# Nanobody changes against a plasmid stabilization protein

The target is a plasmid stabilization protein from Alphaproteobacteria.

Target sequence: MPSVRYTRRARNDVDEIIEYIAHDNPSAAETFFHRLVGKFYDLAQSPLMGREHTEFGAEVRLLPFGNYIIFYRPETSGVIIVRVLHGARHLPAAFNSEG

Starting nanobody binder, numbered sequentially along the chain: QVQLQESGGGLVQAGDSLRLSCAASGRTFGATVVGWFRQAPGKEREFVAGIDLLDGSTHYADFVKGRFTISRDNVKNTVYLQMNSLKPEDTAVYYCAASFTSRGYRRPSAYAYWGQGTQVTVSS

Predicted complex (target, then binder):
């Protein structure tokens, strides 16, 4: 029973991405949402899949997902999603911003 | 495009229960939030309940006062509204709707897809 939890910032990141895609292409937003959530559950089942990058915080791991980077931490029963950011952004600055 | 279909409406007596269903046709809901709204004749469409499909959190209008429960079945791609202790004031067409954002989930304008509605009539 692996679980996926979200920080406030990660929840907002997902809203921003989905809104951005949906503005021009609702069908693409639907597809992207489904794929993204599926990847979150893949991570919950295999929490060590991403590479560790402790410069972003203790136990923080990164997994590429298309043009985005998923930042997460393993938890006892799954993962917590910390941020979801576009890979072209300056990641240290973007990671620490409110979004 | 996601198509939503409500079912489960009907004529009941005050105090009775009904369970409404909102099924998404084809693929999944493909959305961040599913909400239930209702509209009585001559009134504006008003928020009843919502469920965040990402984190599972639920939200209710104040008039619900614990009488209604929103839930989902991911296998059937269906969202439910269990309505208990129905009152004549609950008489309305009930709509389910889907949104790509959790922001403004209480406002009809935040929702991209709407069902055709199901009539609920509660007689005294």

All structures here are modeled, so every effect on binding is a prediction rather than a measurement.

## Mutant 1

The baseline, meaning the best design so far, is the starting binder. Its CDR3 Phe100 rests against target Ile18, Ala22, Pro26 and Ala29, while Thr101 hydrogen-bonds to target Glu19. Is p.Phe100Asn with p.Thr101Arg favorable or unfavorable for predicted binding?

Strongly unfavorable, with no reliable placement on the target. Asparagine probably covers the nonpolar patch poorly, and arginine may be too long for position 101.

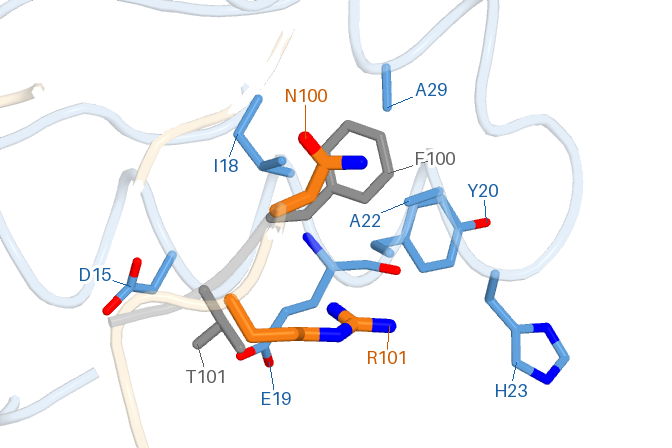
Changes p.Phe100Asn and p.Thr101Arg on the baseline pose near target Ile18, Glu19 and Ala22, with old side chains gray, new ones orange and target residues blue. The close-ups each come from a single predicted structure, whose polar contacts are dashed; the text counts only contacts that most of the models share.

## Mutant 2

Binder Gly30 in CDR1 grazes target Glu30, and Phe100 covers the patch around target Ile18. What do p.Gly30Asp and p.Phe100Tyr do to predicted affinity?

They lower it sharply, leaving the pose uncertain. Aspartate may repel target Glu30, or tyrosine's hydroxyl may suit the patch poorly.

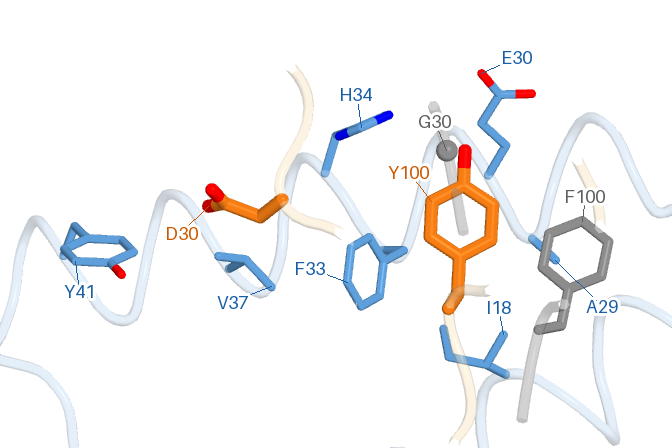
Changes p.Gly30Asp and p.Phe100Tyr with target Ile18, Glu30 and Phe33.

## Mutant 3

Binder Leu54 in CDR2 nestles among target Tyr6, Arg11, Val14 and Phe33, and Thr101 bonds to target Glu19. Should a mutant with p.Leu54Gln and p.Thr101Ile bind worse than the baseline?

Yes, far worse by prediction, and no dependable complex emerges. Both changes plausibly mismatch their surroundings: glutamine brings an amide to a largely hydrophobic site, and isoleucine lacks a hydroxyl for Glu19.

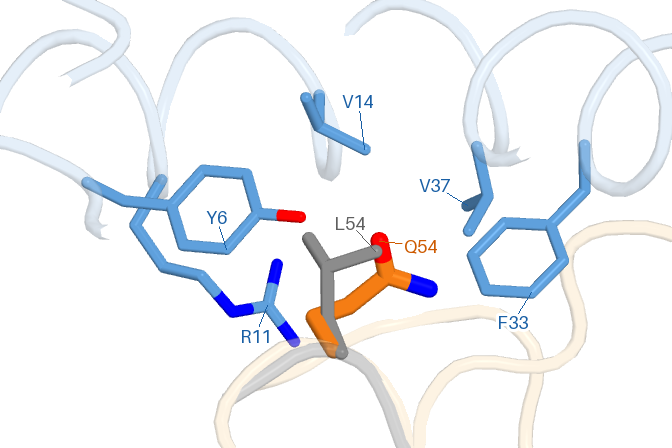
Change p.Leu54Gln on the baseline pose beside target Tyr6, Val14 and Phe33.

## Mutant 4

Binder Leu54 and Asp55 both touch target Tyr6, while Arg103 in CDR3 forms salt bridges with target Glu16 and Glu19. Do p.Leu54Tyr, p.Asp55Leu and p.Arg103Leu help predicted binding, hurt it or make no difference?

They hurt greatly, and the binder finds no convincing position. Leucine cannot replace arginine's charge pairing, and tyrosine may crowd the site at 54.

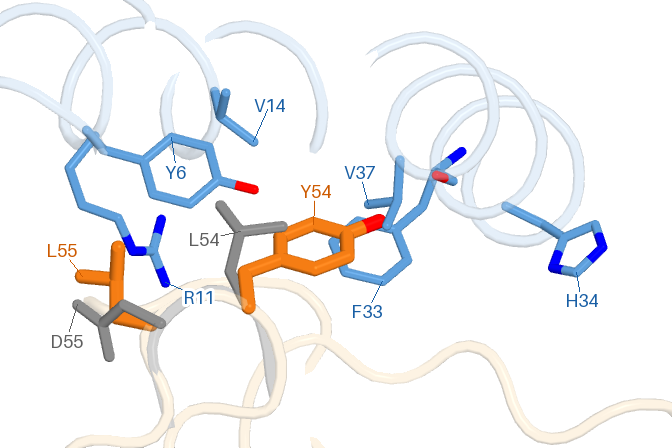
Changes p.Leu54Tyr and p.Asp55Leu on the baseline pose near target Tyr6, Arg11 and Phe33.

## Mutant 5

Binder Thr32 in CDR1 only brushes target Arg11, Asp15, Ile18 and Phe33, and Thr101 bonds to target Glu19. Are p.Thr32Arg and p.Thr101Ser favorable for predicted binding?

Yes, and this mutant becomes the baseline. Arg32 forms a salt bridge with target Asp15, hydrogen-bonds to the backbone of target Arg11 and lies against target Phe33. Ser101 keeps the Glu19 bond. Arginine's reach and charge offer a likely explanation, although neither change is tested alone.

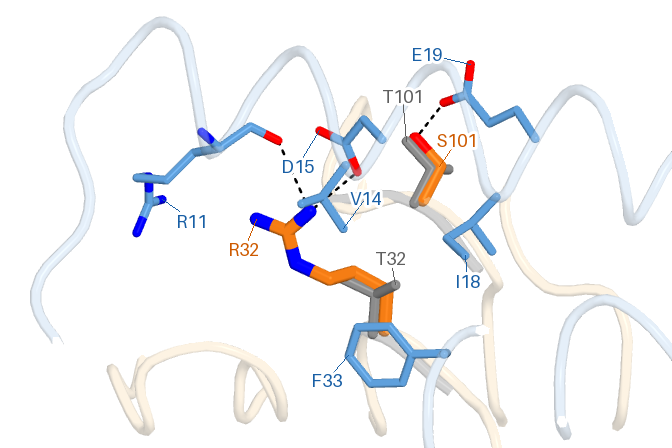
Changes p.Thr32Arg and p.Thr101Ser with target Arg11, Asp15, Glu19 and Phe33.

## Mutant 6

Binder Ala31 skims target Phe33, and Phe100 now touches target Glu30 as well as its earlier patch. Ser109 in CDR3 has no lasting contact. What do p.Ala31Phe, p.Phe100His and p.Ser109Glu do to predicted affinity?

They raise it, and all three carry forward. Phe31 leans on target Glu30, His100 retains target Ile18, Ala22 and Glu30, and Glu109 still has no steady partner. Binder Arg103 settles against target Glu19, while binder Val2 leaves Glu30. Phe31 may add buried surface, with histidine supplying a more polar ring beside the glutamate.

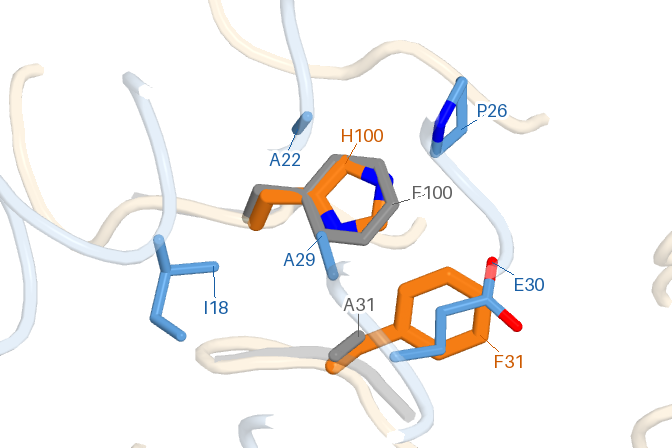
Changes p.Phe100His and p.Ala31Phe with target Ile18, Ala22 and Glu30.

## Mutant 7

Binder Arg32 engages target Arg11, Asp15 and Phe33, while Asp55 touches target Tyr6. Should p.Arg32Thr with p.Asp55Met bind worse than the baseline?

Yes, predicted binding is much worse. Thr32 keeps only Phe33, and Met55 lies against Arg11 instead of Tyr6. Binder Arg27 gains a hydrogen bond to target Thr31 and binder Asp52 pairs with Arg11, but binder Arg103 loses Asp15. Losing both arginine bridges to Asp15 may matter, as may removing an acid near Arg11.

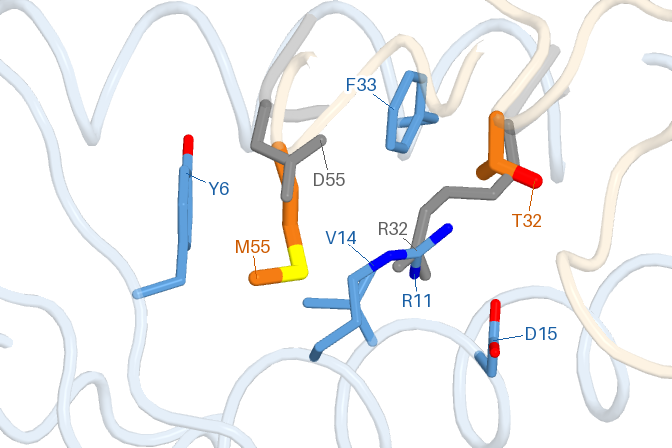
Changes p.Arg32Thr and p.Asp55Met with target Tyr6, Arg11 and Asp15.

## Mutant 8

Binder Arg27 in CDR1 hydrogen-bonds to target Ser27 and pairs with target Glu30, while Arg32 pairs with target Asp15. Do p.Arg27Thr and p.Arg32Trp help or hurt predicted binding, or neither?

They hurt badly, yielding no trustworthy pose. Neither replacement can form a salt bridge, and tryptophan may be too broad for position 32.

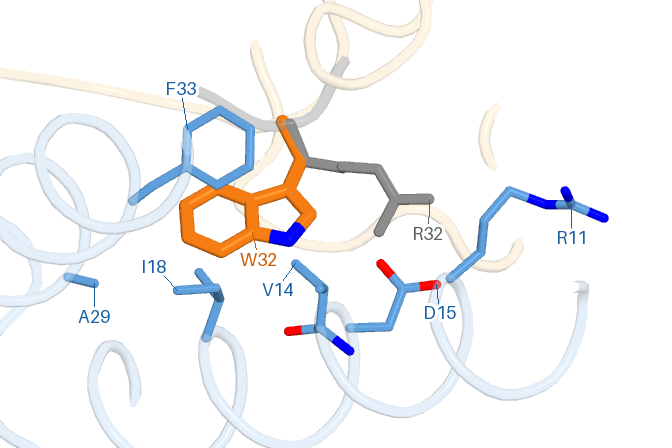
Change p.Arg32Trp on the baseline pose near target Arg11, Asp15 and Phe33.

## Mutant 9

Binder Phe31 lies against target Glu30, and Arg103 bridges target Asp15, Glu16 and Glu19. Is p.Phe31Val with p.Arg103Tyr favorable or unfavorable in the model?

Very unfavorable, with the docking unresolved. Tyrosine leaves the acidic cluster without its positive partner at 103, a plausible cause, and valine offers less surface than phenylalanine.

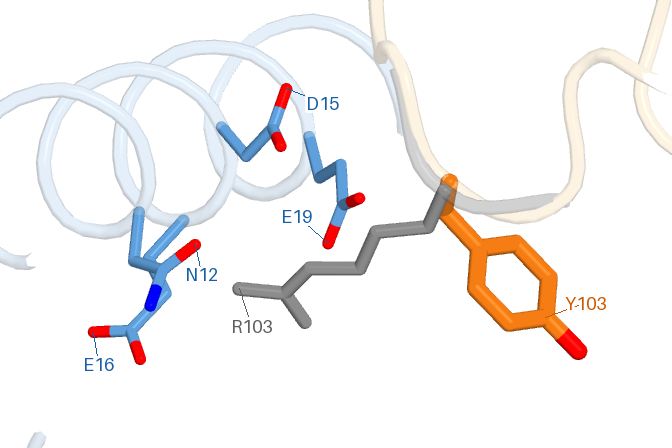
Change p.Arg103Tyr on the baseline pose beside target Asp15, Glu16 and Glu19.

## Mutant 10

Binder Arg27 holds target Ser27 and Glu30, and Leu54 sits among target Tyr6, Arg11, Val14 and Phe33. What do p.Arg27Lys and p.Leu54Ile do to predicted affinity?

They lower it steeply, and no credible pose remains. Charge and hydrophobicity are conserved, so shape may matter: lysine lacks arginine's forked hydrogen-bonding tip, and isoleucine branches closer to the backbone than leucine.

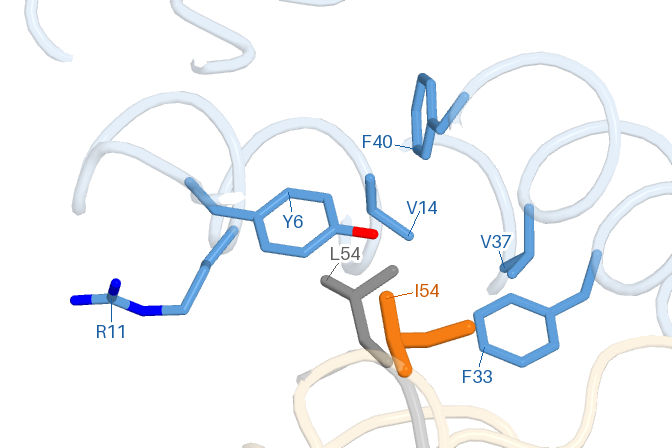
Change p.Leu54Ile on the baseline pose among target Tyr6, Val14, Phe33 and Phe40.

## Mutant 11

Binder Gly30 grazes target Ala29, Glu30 and Phe33. Arg32 pairs with target Asp15, which Ser102 in CDR3 also hydrogen-bonds, including through the backbone. Should p.Gly30Tyr, p.Arg32Val and p.Ser102Val together bind worse than the baseline?

Yes, far worse in the model, which cannot place the binder reliably. The valines remove side-chain partners for Asp15, and tyrosine may not fit where glycine does.

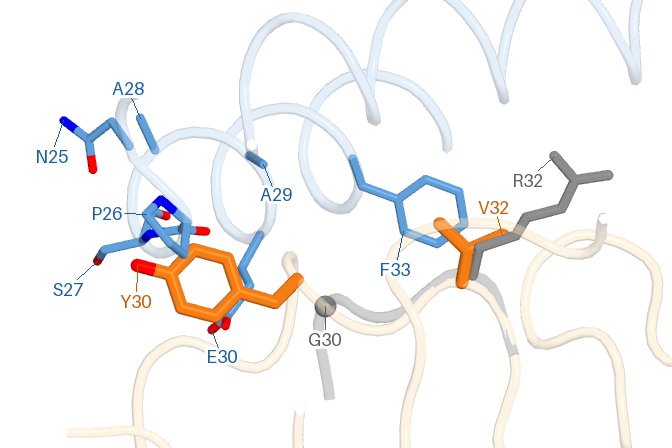
Changes p.Gly30Tyr and p.Arg32Val on the baseline pose with target Ala29, Glu30 and Phe33.

## Mutant 12

Binder Gly30 lies close to target Ala29, Glu30 and Phe33, and Phe31 touches Glu30. Are p.Gly30Trp and p.Phe31Arg helpful, harmful or neutral for predicted binding?

Very harmful, and the arrangement becomes uncertain. Arginine could in principle pair with Glu30, but tryptophan may crowd the interface or distort a loop that needs glycine's flexibility.

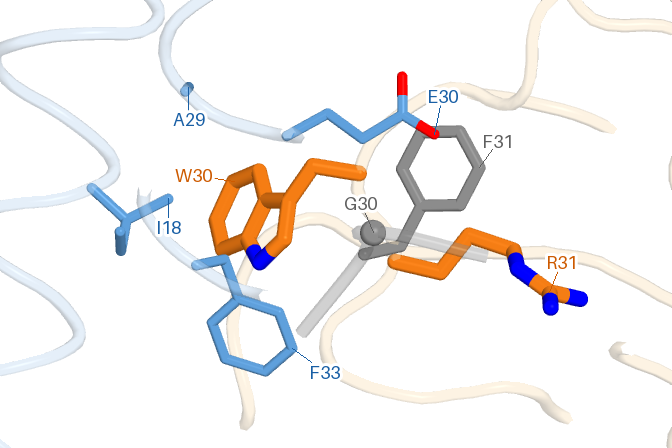
Changes p.Gly30Trp and p.Phe31Arg near target Ala29, Glu30 and Phe33.

## Mutant 13

Binder Thr28 in CDR1 rests against target His34, and Arg103 spans target Asp15, Glu16 and Glu19. Are p.Thr28Asn and p.Arg103Gly favorable for predicted binding?

No, they are strongly unfavorable, with no secure pose. Like leucine and tyrosine, glycine removes the charge at 103, which probably matters, although each replacement comes with other changes.

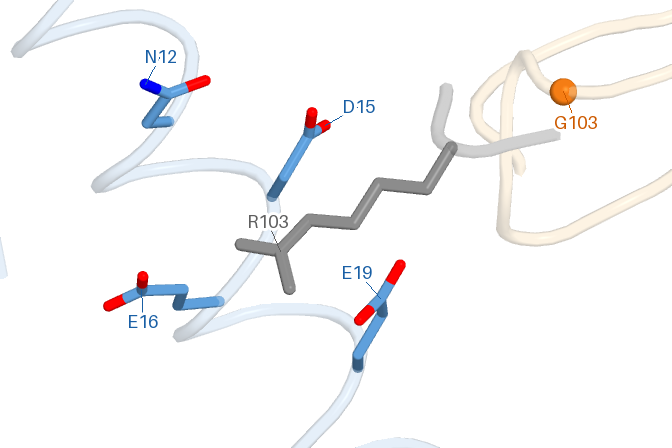
Change p.Arg103Gly beside target Asp15, Glu16 and Glu19.

## Mutant 14

Binder Arg32 engages target Arg11, Asp15 and Phe33; His100 touches target Ile18, Ala22 and Glu30; and Ser101 bonds to target Glu19. What do p.Arg32Ser, p.His100Phe and p.Ser101Thr do to predicted affinity?

They leave it about unchanged, so the baseline stays. Ser32 hydrogen-bonds to Arg11 and keeps Phe33, Phe100 shifts onto target Glu30, Phe33 and His34, and Thr101 touches Asp15 and Glu19 without the hydrogen bond.

Binder Gly30 gains a backbone hydrogen bond with His34, and binder Asp52 and Ser102 engage Arg11. Binder Thr28, Phe31 and Leu54 lose target His34, Glu30 and Val14, respectively. The rearrangement seems to balance out, showing that the model can do without Arg32.

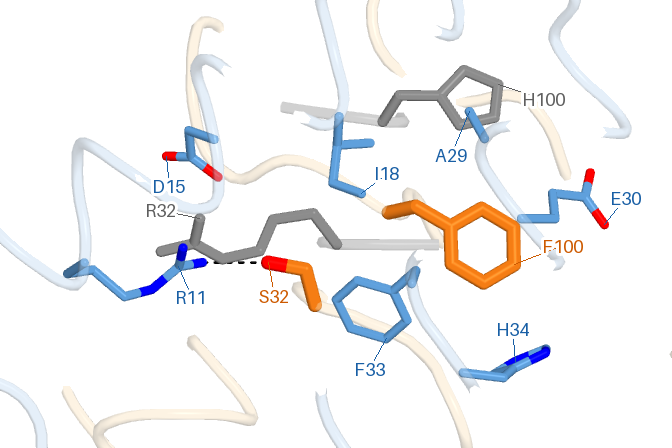
Changes p.His100Phe and p.Arg32Ser with target Arg11, Glu30, Phe33 and His34.

## Mutant 15

Binder Arg27 and Phe31 both contact target Glu30, while Leu53 in CDR2 just reaches target Phe33. Should p.Arg27Tyr, p.Phe31Ile and p.Leu53Ile together bind worse than the baseline?

Yes, much worse by prediction, without a well-defined complex. Losing both the salt bridge and the ring at Glu30 may loosen CDR1.

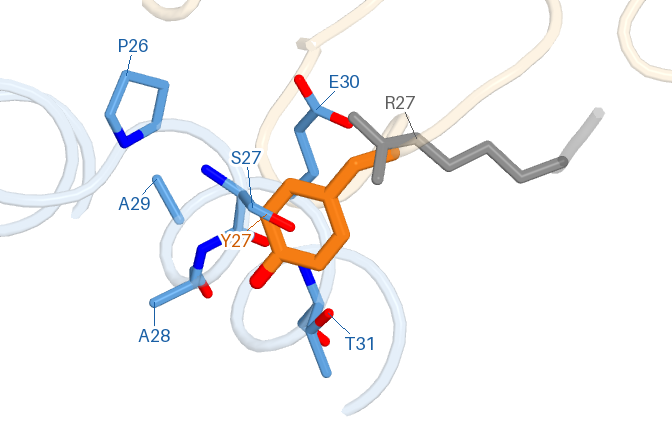
Change p.Arg27Tyr on the baseline pose near target Ser27, Glu30 and Thr31.

## Mutant 16

In the binder's CDR3, Ser99 has no steady target contact, and Tyr113 brushes target Pro26 and Glu30. Do p.Ser99Ala and p.Tyr113His help predicted binding, hurt it or do neither?

They help, and both enter the baseline. His113 hydrogen-bonds to Glu30, as does binder His100, though His100 leaves target Ile18 and binder Arg103 loses its bridge to target Asp15. The smaller ring at 113 may position a donor better for the carboxylate. Ala99 makes no lasting contact, so any contribution is probably indirect.

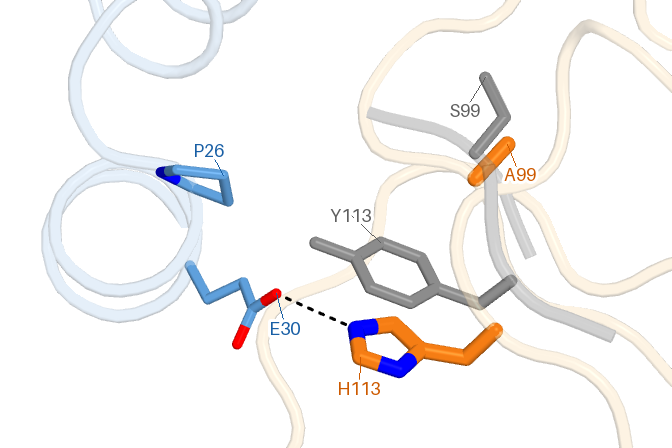
Changes p.Tyr113His and p.Ser99Ala with target Pro26 and Glu30.

## Mutant 17

Binder Phe29 in CDR1 grazes target His34, and Ser101 now hydrogen-bonds to target Asp15 and Glu19. Is p.Phe29Ile with p.Ser101Asp favorable or unfavorable for predicted binding?

Markedly unfavorable, and no reliable pose results. Aspartate between two target acids probably replaces hydrogen bonds with repulsion, though isoleucine could also disturb CDR1.

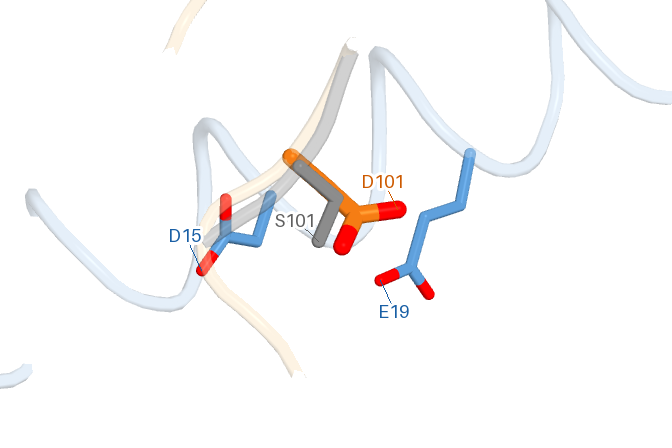
Change p.Ser101Asp on the baseline pose beside target Asp15 and Glu19.

## The resulting design

Mutant 16 is the best overall, with a confidently modeled interface and far better predicted binding than the start. It carries p.Ala31Phe, p.Thr32Arg, p.Ser99Ala, p.Phe100His, p.Thr101Ser, p.Ser109Glu and p.Tyr113His.

Final sequence: QVQLQESGGGLVQAGDSLRLSCAASGRTFGFRVVGWFRQAPGKEREFVAGIDLLDGSTHYADFVKGRFTISRDNVKNTVYLQMNSLKPEDTAVYYCAAAHSSRGYRRPEAYAHWGQGTQVTVSS

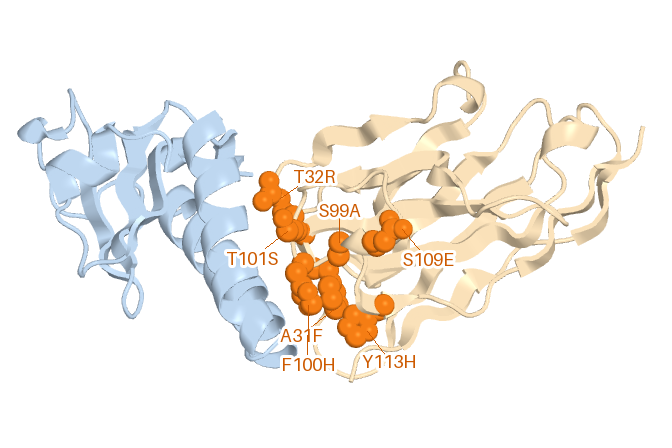
The final complex, with the target pale blue, the binder pale orange and side chains that differ from the start as orange spheres.

## What this target wants

The predictions favor positive charge and small hydroxyl groups along target Asp15, Glu16 and Glu19: binder Arg103, Ser101 and Ser102, with Arg32 useful but replaceable in one combination. Around target Glu30 they favor binder Arg27 for a salt bridge, His100 and His113 as hydrogen-bond donors, and Phe31 for surface contact, with Thr28 against target His34 nearby. Binder Leu54 suits the hydrophobic site of target Tyr6, Val14, Phe33 and Phe40, while binder Asp55 pairs with target Arg11.

Every mutant combines changes, so individual preferences remain inferences. The predictions argue against removing binder Arg27 or Arg103, enlarging Gly30, placing acids against the target's acidic residues, and replacing Leu54, even with isoleucine.